Nanobody variants against ribonuclease HIII

The target is the RNase H type-2 domain of ribonuclease HIII from Exiguobacterium sibiricum.

Target sequence: WSVVGSDEVGKGDFFGPLVVVAAYVDKTKIELVRELGVRDSKNVSDPEIRTIARDLHAVIPYEYRILHNPDYNRMQRTMTQGKMTALLHNSALNGLLTRLDEPPQAILIDQFAEKAVYYKHLSGETNQVKDNVYFSTKAEGIHVAVAAASILARAIFLKEMDQLSRQTGTEIPKGAGAKVDQVAASLLLRYGPERLQEWTKYHFANTKKAEALAKK

Starting nanobody, numbered sequentially along the chain: EVQLVESGGGVVQPGGSLRLSCAASGFTFYHNQMYWYRQAAGIERELIASISLFDGTQYVKSVKGRFTISRDNSENTMYLQMNSLRAEDTGLYYCATINFAGLRFTPIYHWGQGTLVTVSS

Predicted structure:
């Protein structure tokens, strides 16, 4: 099967962007993509992600969307992260489909919301990708195109996190745990709240925790 | 304040070559996926090539093997090397990018003004 897969990275990360990738794997390239090491991204280390992504970008077509923190925080004032994610998937899918010589046999989205909720989020969009679209929480196991999209999205996210580490002069942690709170407090003390908004999903609880730590 | 300025168009004979340039400003160049489009008279703009932040390149069938997209992140400039030009390659060539600039909730395409390529004997 020749499939378009899409996935997102960064939804649960306090620092860094929200990233979505749509990737196309023609049925004749499935074995090549597997030979490059594409598999369930949960089983792939960060260094390996970077290596596979470099090889993969020469082999398959893909589209990506990066929602950087300032734009994310502006949009968050009026919409949920779930809606942002749906808009990004739809945009990346539309962009990718315009570049394909023939329609894919299926479009498989790694499920982050129920299908009805996804399309409710898109109700204001004029160009909704609806035909031959499937949702699954196990999408990476169903088709390698979703695993490829996941790996590419994670590689983009890591590249953006490297940039944030350079900008702040601090190694920026992934996630939303206690170490993230401590690093955020340090950055808040050094650079102030306006600069912190440039690097974070500011509405996360981590902001208040960091403020509390900085007051000590 | 995204600005894209194409150059390098001109008149060339079939089989000839041209190199187009796209000078970019007003955004972080290396993050963005960049595109070349072309428009023949009476036809909608068509995507012909793209380049990613990994320098991954993609081409439509009609130009694959003849055209090469590239970029220089130190000069914020994208290029299109066009070889083995044909009469059907005649048209206005645009560079483009997409981002979430402004106050809208959807991505915005940004376009240059175009550079004209004419392939004729």
């Amino acid at each position: 099967w020749s499939v378009v897969g899409s996935d997102e990275v960064g939804k649960g990360d306090f620092f860094g962007p929200l990233v979505v990738v749509a990737a196309y794997v023609d049925k004749t390239k499935i074995e090549l993509v597997r030979e490059l090491g594409v598999r369930d991204s949960k089983n792939v280390s960060d260094p390996e992600i970077r290596t596979i992504a470099r090889d993969l970008h020469a082999v398959i077509p893909y589209e990506y969307r990066i929602l950087h923190n300032p734009d994310y925080n502006r949009m968050q004032r009026t919409m949920t992260q779930g809606k942002m994610t749906a808009l990004l998937h739809n945009s990346a899918l539309n962009g990718l489909l315009t570049r394909l010589d023939e329609p894919p046999q299926a479009i498989l989205i790694d499920q982050f919301a129920e299908k009805a909720v996804y399309y409710k989020h898109l109700s204001g969009e004029t160009n909704q990708v609806k035909d031959n679209v499937y949702f699954s929480t196990k999408a990476e196991g169903i088709h390698v195109a979703v695993a490829a999209a996941s790996i590419l999205a994670r590689a983009i996210f890591l590249k953006e996190m490297d940039q944030l580490s350079r900008q702040t002069g601090t190694e920026i942690p992934k996630g939303a745990g206690a170490k993230v709170d401590q690093v955020a407090a340090s950055l808040l003390l050094r650079y102030g709240p306006e600069r912190l908004q440039e690097w974070t999903k500011y509405h996360f609880a981590n902001t208040k925790k960091a403020e509390a730590l900085a007051k000590k | 304040e995204v600005q894209l300025v194409e150059s390098g168009g001109g008149v060339v004979q079939p089989g000839g070559s041209l190199r187009l340039s796209c000078a970019a400003s007003g955004f972080t160049f290396y993050h963005n996926q960049m595109y070349w489009y072309r428009q023949a008279a009476g036809i909608e703009r068509e995507l012909i090539a793209s380049i990613s932040l990994f320098d991954g390149t993609q081409y439509v069938k009609s130009v694959k093997g003849r055209f090469t997209i590239s970029r220089d992140n130190s000069e914020n400039t994208m290029y299109l090397q066009m070889n083995s030009l044909r009469a059907e390659d005649t048209g206005l060539y645009y560079c483009a990018t997409i981002n979430f600039a402004g106050l809208r909730f959807t991505p915005i395409y940004h376009w240059g003004q175009g550079t004209l390529v004419t392939v004729s004997s």

All structures and binding outcomes here are computed predictions, and none has been checked by experiment.

The first mutant changes Leu53 to Met in CDR2, and predicted affinity is essentially unchanged. Methionine lies against target Tyr64, Ile156 and Lys159 just as leucine does, adding a backbone hydrogen bond to Lys159. Either aliphatic side chain seems to suit this patch. The starting design remains the incumbent.

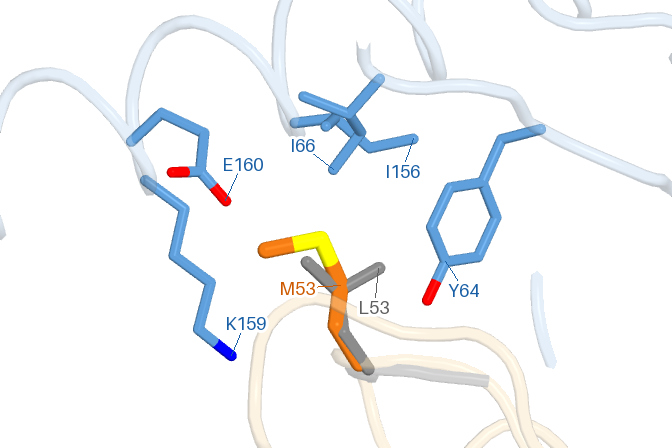
Leu53 to Met beside target Tyr64, Ile156 and Lys159, with the old side chain gray, the new one orange and target residues blue. Each close-up shows one of several predicted models, with close polar atoms joined by dashes; the text counts only contacts that most of the models share.

Combining Gln33 to Ile, Leu53 to Met, Phe54 to Leu and Gln58 to Tyr is predicted to impair binding. Isoleucine cannot make the glutamine side chain's hydrogen bonds to the backbone of target Tyr62 and Tyr64. Leu54 keeps target Ala155 and Ile156 but loses His57, Tyr62 and Lys159. Either loss could contribute.

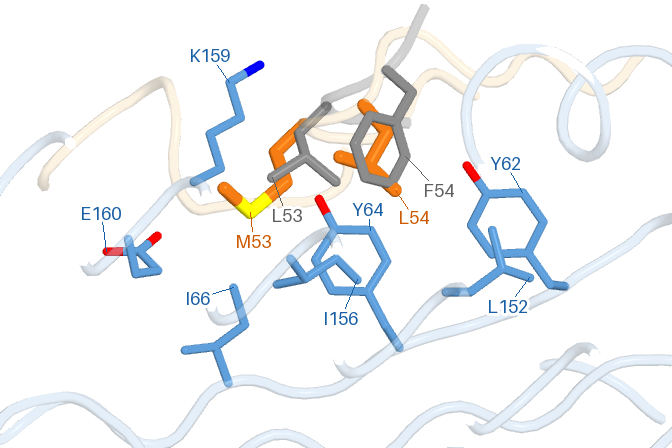
Phe54 to Leu and Leu53 to Met near target Tyr62, Tyr64, Ile156 and Lys159.

Ile98 to Val, in CDR3, leaves predicted affinity about level. The shorter branched side chain still rests against target Arg65, so the extra methyl group appears dispensable.

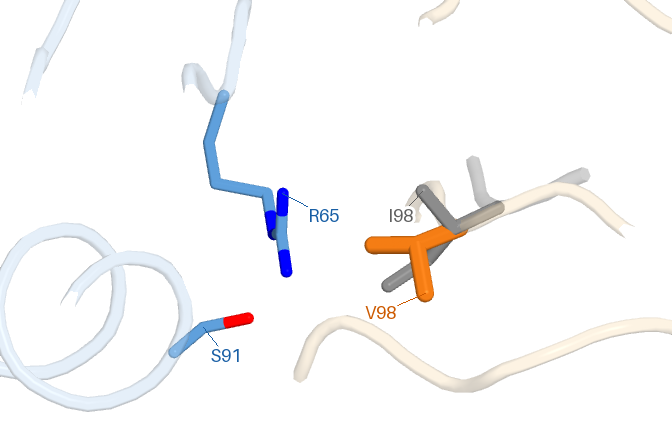
Ile98 to Val beside target Arg65 and Ser91.

With Gln33 to Thr, Leu53 to Trp, Gly102 to Tyr and Pro107 to Leu, predicted affinity decreases sharply. The original residues engage target Tyr64, Arg74 and Ser91, among others. Added bulk at three positions may crowd the interface, but the mutant cannot be placed reliably enough to read its contacts.

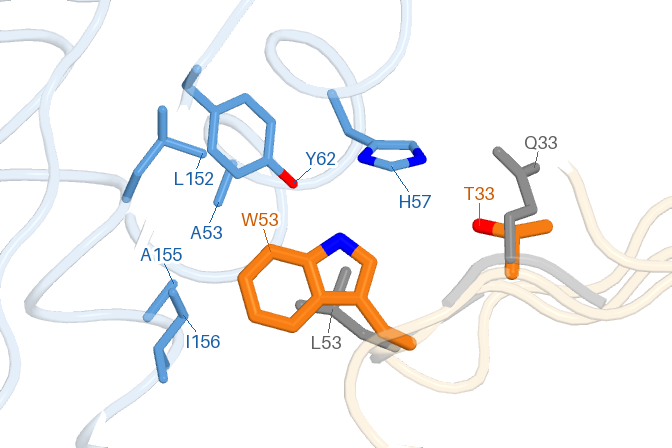
Leu53 to Trp and Gln33 to Thr near target His57, Tyr62 and Ile156, with the old binder laid onto the new pose.

The next mutant carries Leu53 to Met, Gln58 to Tyr, Ala101 to Ser and Tyr109 to Phe, and is predicted to improve binding slightly. Met53 preserves leucine's contacts, Tyr58 lies against target Arg99, Ser101 grazes target Arg74, and Phe109 has no persistent partner. Binder Lys61 gains a salt bridge to target Asp101, while binder Ser50 loses its hydrogen bond to Arg99. No one mutation can be credited, and all four pass into the new incumbent.

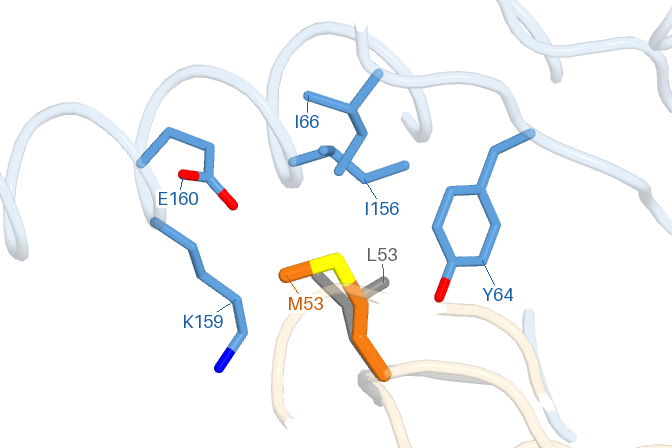
Leu53 to Met among target Tyr64, Ile66, Ile156 and Lys159.

Ser52 to Asp, Tyr58 to His, Ile98 to Val and Thr106 to Ser together make no appreciable difference to predicted binding. Asp52 retains serine's hydrogen bond to target Tyr62, while His58 and Ser106 add bonds to target Arg99 and Glu125, respectively. Binder Phe54 loses hold of target His57, which may offset those gains.

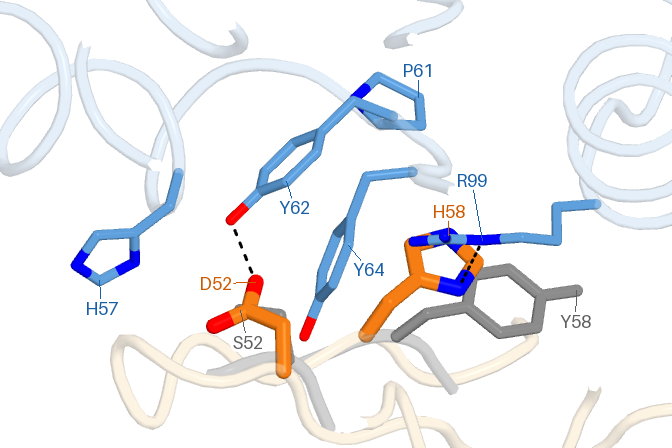
Ser52 to Asp and Tyr58 to His near target Tyr62, Tyr64 and Arg99.

When Tyr30 to Asp, Gln33 to Ile, Phe54 to Leu and Tyr58 to His are combined, predicted affinity decreases. Position 33 again loses its side-chain bond to the backbone of target Tyr64, and Leu54 reaches only target Ile156. Two CDR3 backbone bonds to target Arg74 also disappear. The recurring pair at 33 and 54 is a plausible cause.

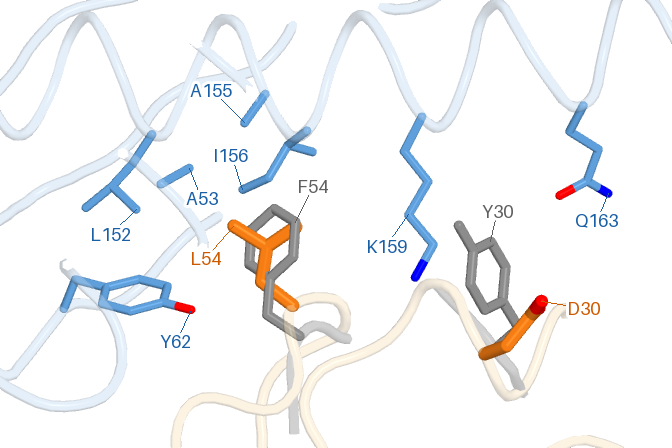
Phe54 to Leu and Tyr30 to Asp near target Ile156, Lys159 and Gln163.

A mutant with Ser52 to Asp, Phe54 to Leu, Phe100 to Tyr and Thr106 to Ser roughly matches the incumbent in predicted affinity. Tyr100 gives up target Met75, but its hydroxyl bonds to the backbone of target Ile66. Leu54 touches target Tyr62 and Ile156 and keeps the backbone bond to His57. Leucine is thus tolerable in this combination, which retains Gln33, although the other mutations may mask a cost.

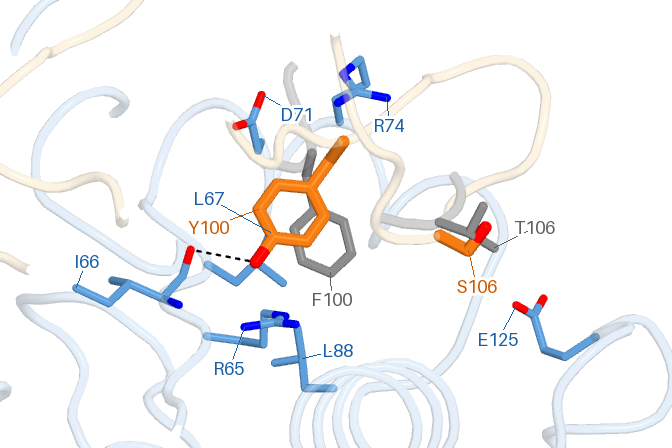
Phe100 to Tyr and Thr106 to Ser near target Ile66, Leu67, Leu88 and Glu125.

On its own, Tyr30 to Asp in CDR1 is predicted to improve binding. The tyrosine only brushes target Lys159, and aspartate makes no lasting contact, but neighboring binder His31 now meets target Gln163 and hydrogen-bonds to it. The benefit may be indirect, through a resettled loop or attraction to the lysine at a distance. This mutant becomes the incumbent.

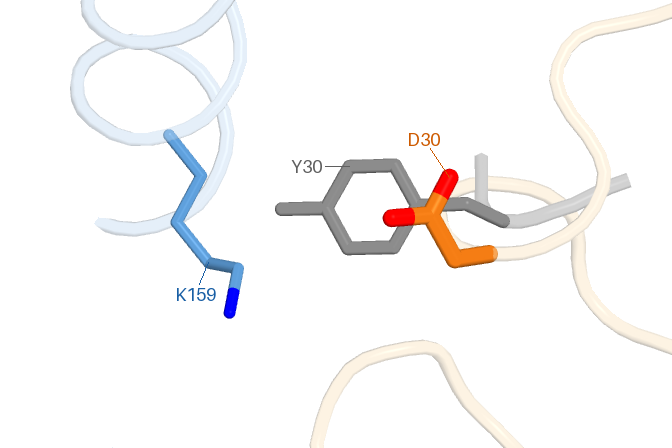
Tyr30 to Asp beside target Lys159.

Gln33 to Ile, Phe54 to Leu, Ser101 to Ala and Thr106 to Ser come next, and predicted affinity decreases. Ile33 lacks the side-chain bond to the backbone of target Tyr64, and Leu54 abandons target His57, Ala155 and Lys159. Ser106 gains a bond to target Glu125, while position 101 stays unengaged. All three mutants pairing Ile33 with Leu54 fall behind, whereas the one with Leu54 and Gln33 holds level. That suggests a cost from losing the glutamine, alone or in combination.

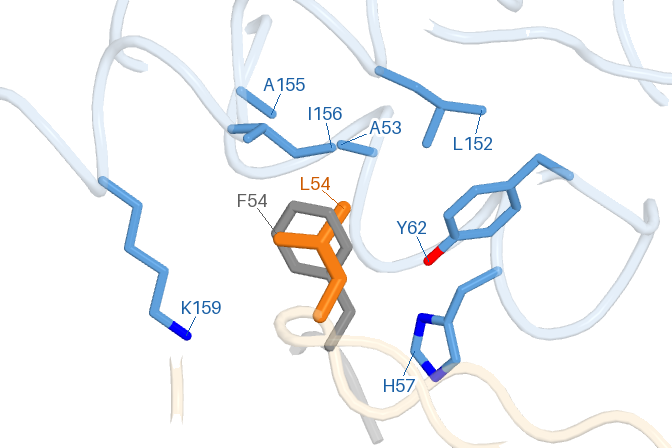
Phe54 to Leu among target His57, Ala155, Ile156 and Lys159.

Changing Met53 to Glu, Phe54 to Tyr, Tyr58 to Gln and Ile98 to Glu is predicted to impair binding severely. No dependable pose emerges, so the new contacts are unknown. One possible reason is that Glu53 brings a charge, costly to bury, to where methionine nestles against target Tyr64 and Ile156.

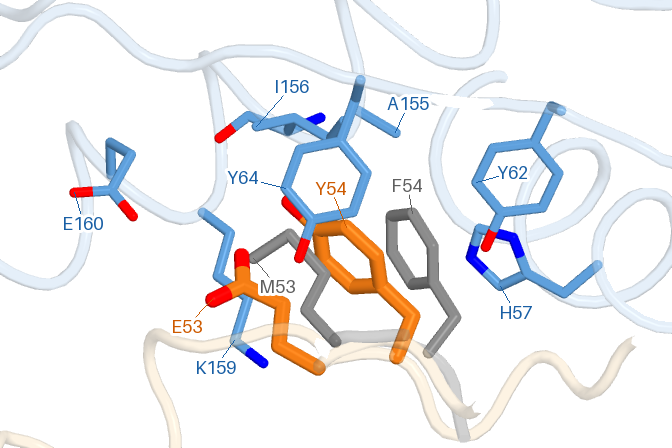
Phe54 to Tyr and Met53 to Glu near target His57, Tyr64, Ile156 and Lys159.

Ile98 to Val, now made in the current incumbent, is again about neutral for predicted binding. Valine keeps the contact with target Arg65, and binder Tyr35 gains a hydrogen bond to that arginine without evident benefit. The incumbent stays.

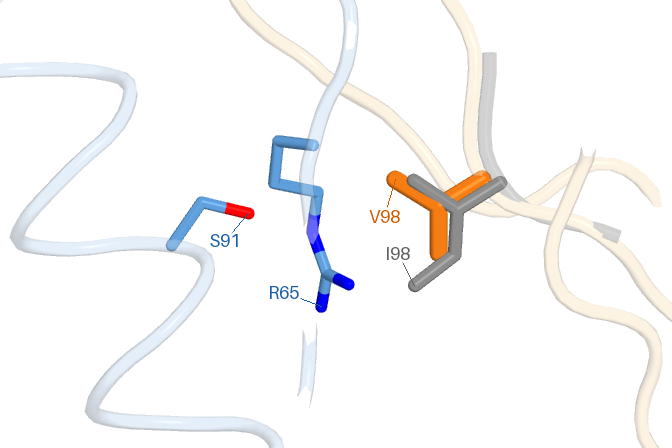
Ile98 to Val next to target Arg65 and Ser91.

With Gln33 to Tyr, Met53 to Phe, Tyr58 to Asp and Phe105 to His, predicted affinity decreases greatly. The nanobody docks differently: His105 bonds to target Asn94 and Glu125, whereas phenylalanine lies against target Met75 and Met79, and position 58 leaves target Arg99. Larger rings at 33 and 53 and the loss of a hydrophobic CDR3 side chain may all disfavor the original arrangement.

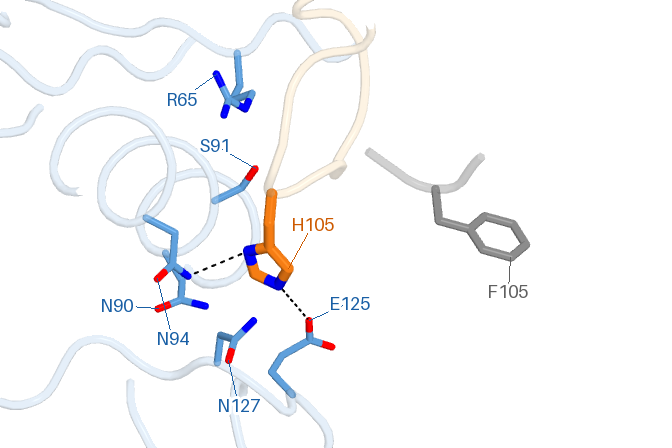
Phe105 to His near target Arg65, Asn94 and Glu125, with the old binder laid onto the new pose.

Asp55 to Gln, in CDR2, has little effect on predicted affinity. Both side chains merely skim target His57, which suggests that the charge here matters little.

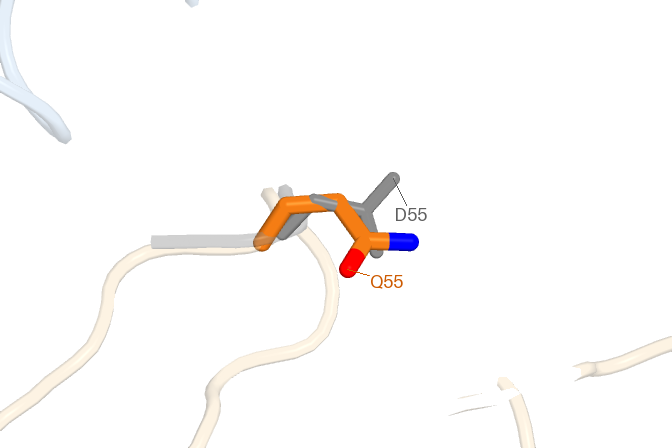
Asp55 to Gln, with no target residue close enough to be drawn.

For Asp30 to Glu, Ser52 to Asp, Ile98 to Val and Pro107 to Gly, predicted affinity increases. Glu30 has no stable partner, Asp52 and Val98 preserve their predecessors' contacts, and Gly107 relinquishes target Arg65 and Ser91. Elsewhere, binder His31 gains target Lys159, Tyr35 bonds to target Arg65, and Phe54 reaches target Tyr62. The latter two gains also accompany the neutral Ile98 to Val mutant, so the contacts do not clearly explain the improvement. All four mutations are kept.

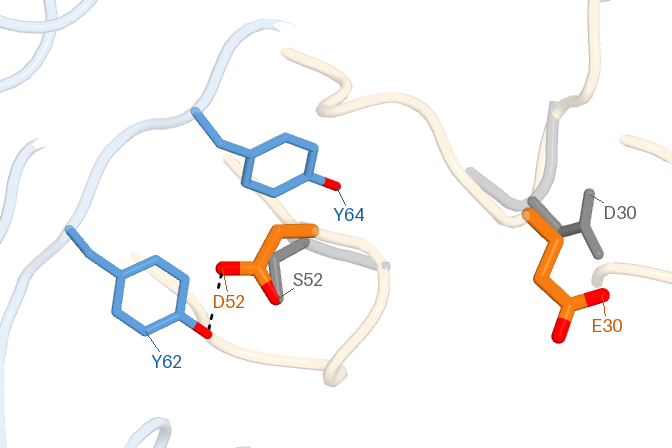
Ser52 to Asp and Asp30 to Glu, with target Tyr62 and Tyr64.

This incumbent is the best design overall, with predicted binding far better than the start's. It differs from the start by Glu30, Asp52, Met53, Tyr58, Val98, Ser101, Gly107 and Phe109.

Final sequence: EVQLVESGGGVVQPGGSLRLSCAASGFTFEHNQMYWYRQAAGIERELIASIDMFDGTYYVKSVKGRFTISRDNSENTMYLQMNSLRAEDTGLYYCATVNFSGLRFTGIFHWGQGTLVTVSS

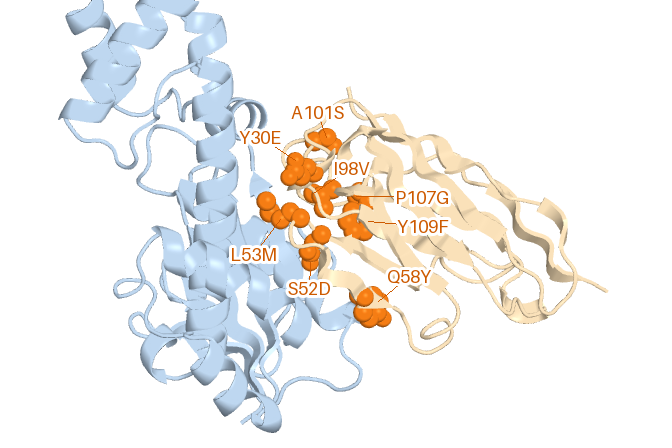
The final complex, with the target pale blue, the binder pale orange and side chains that differ from the start as orange spheres.

The predictions favor a binder that hydrogen-bonds along the target strand from Tyr62 to Arg65 and covers the hydrophobic patches on either side. Binder His31, Gln33 and Tyr35 supply the polar contacts, joined by serine or aspartate at 52. On one side, leucine or methionine at 53 fits against target Tyr64 and Ile156, and phenylalanine at 54 spans target His57 to Ile156 more fully than leucine does. On the other, binder Phe100 and Phe105 cover target Leu67, Met75, Leu87 and Leu88, while the Gly102 backbone bonds to target Arg74. At the edge, binder Tyr58 and Lys61 meet target Arg99 and Asp101.

The predictions also prefer an acidic residue to tyrosine at binder position 30, and accept isoleucine or valine at 98 and aspartate or glutamine at 55. They argue against replacing Gln33, particularly together with Phe54, and against an aromatic or acidic residue at 53, though these warnings all rest on mutants with several mutations at once.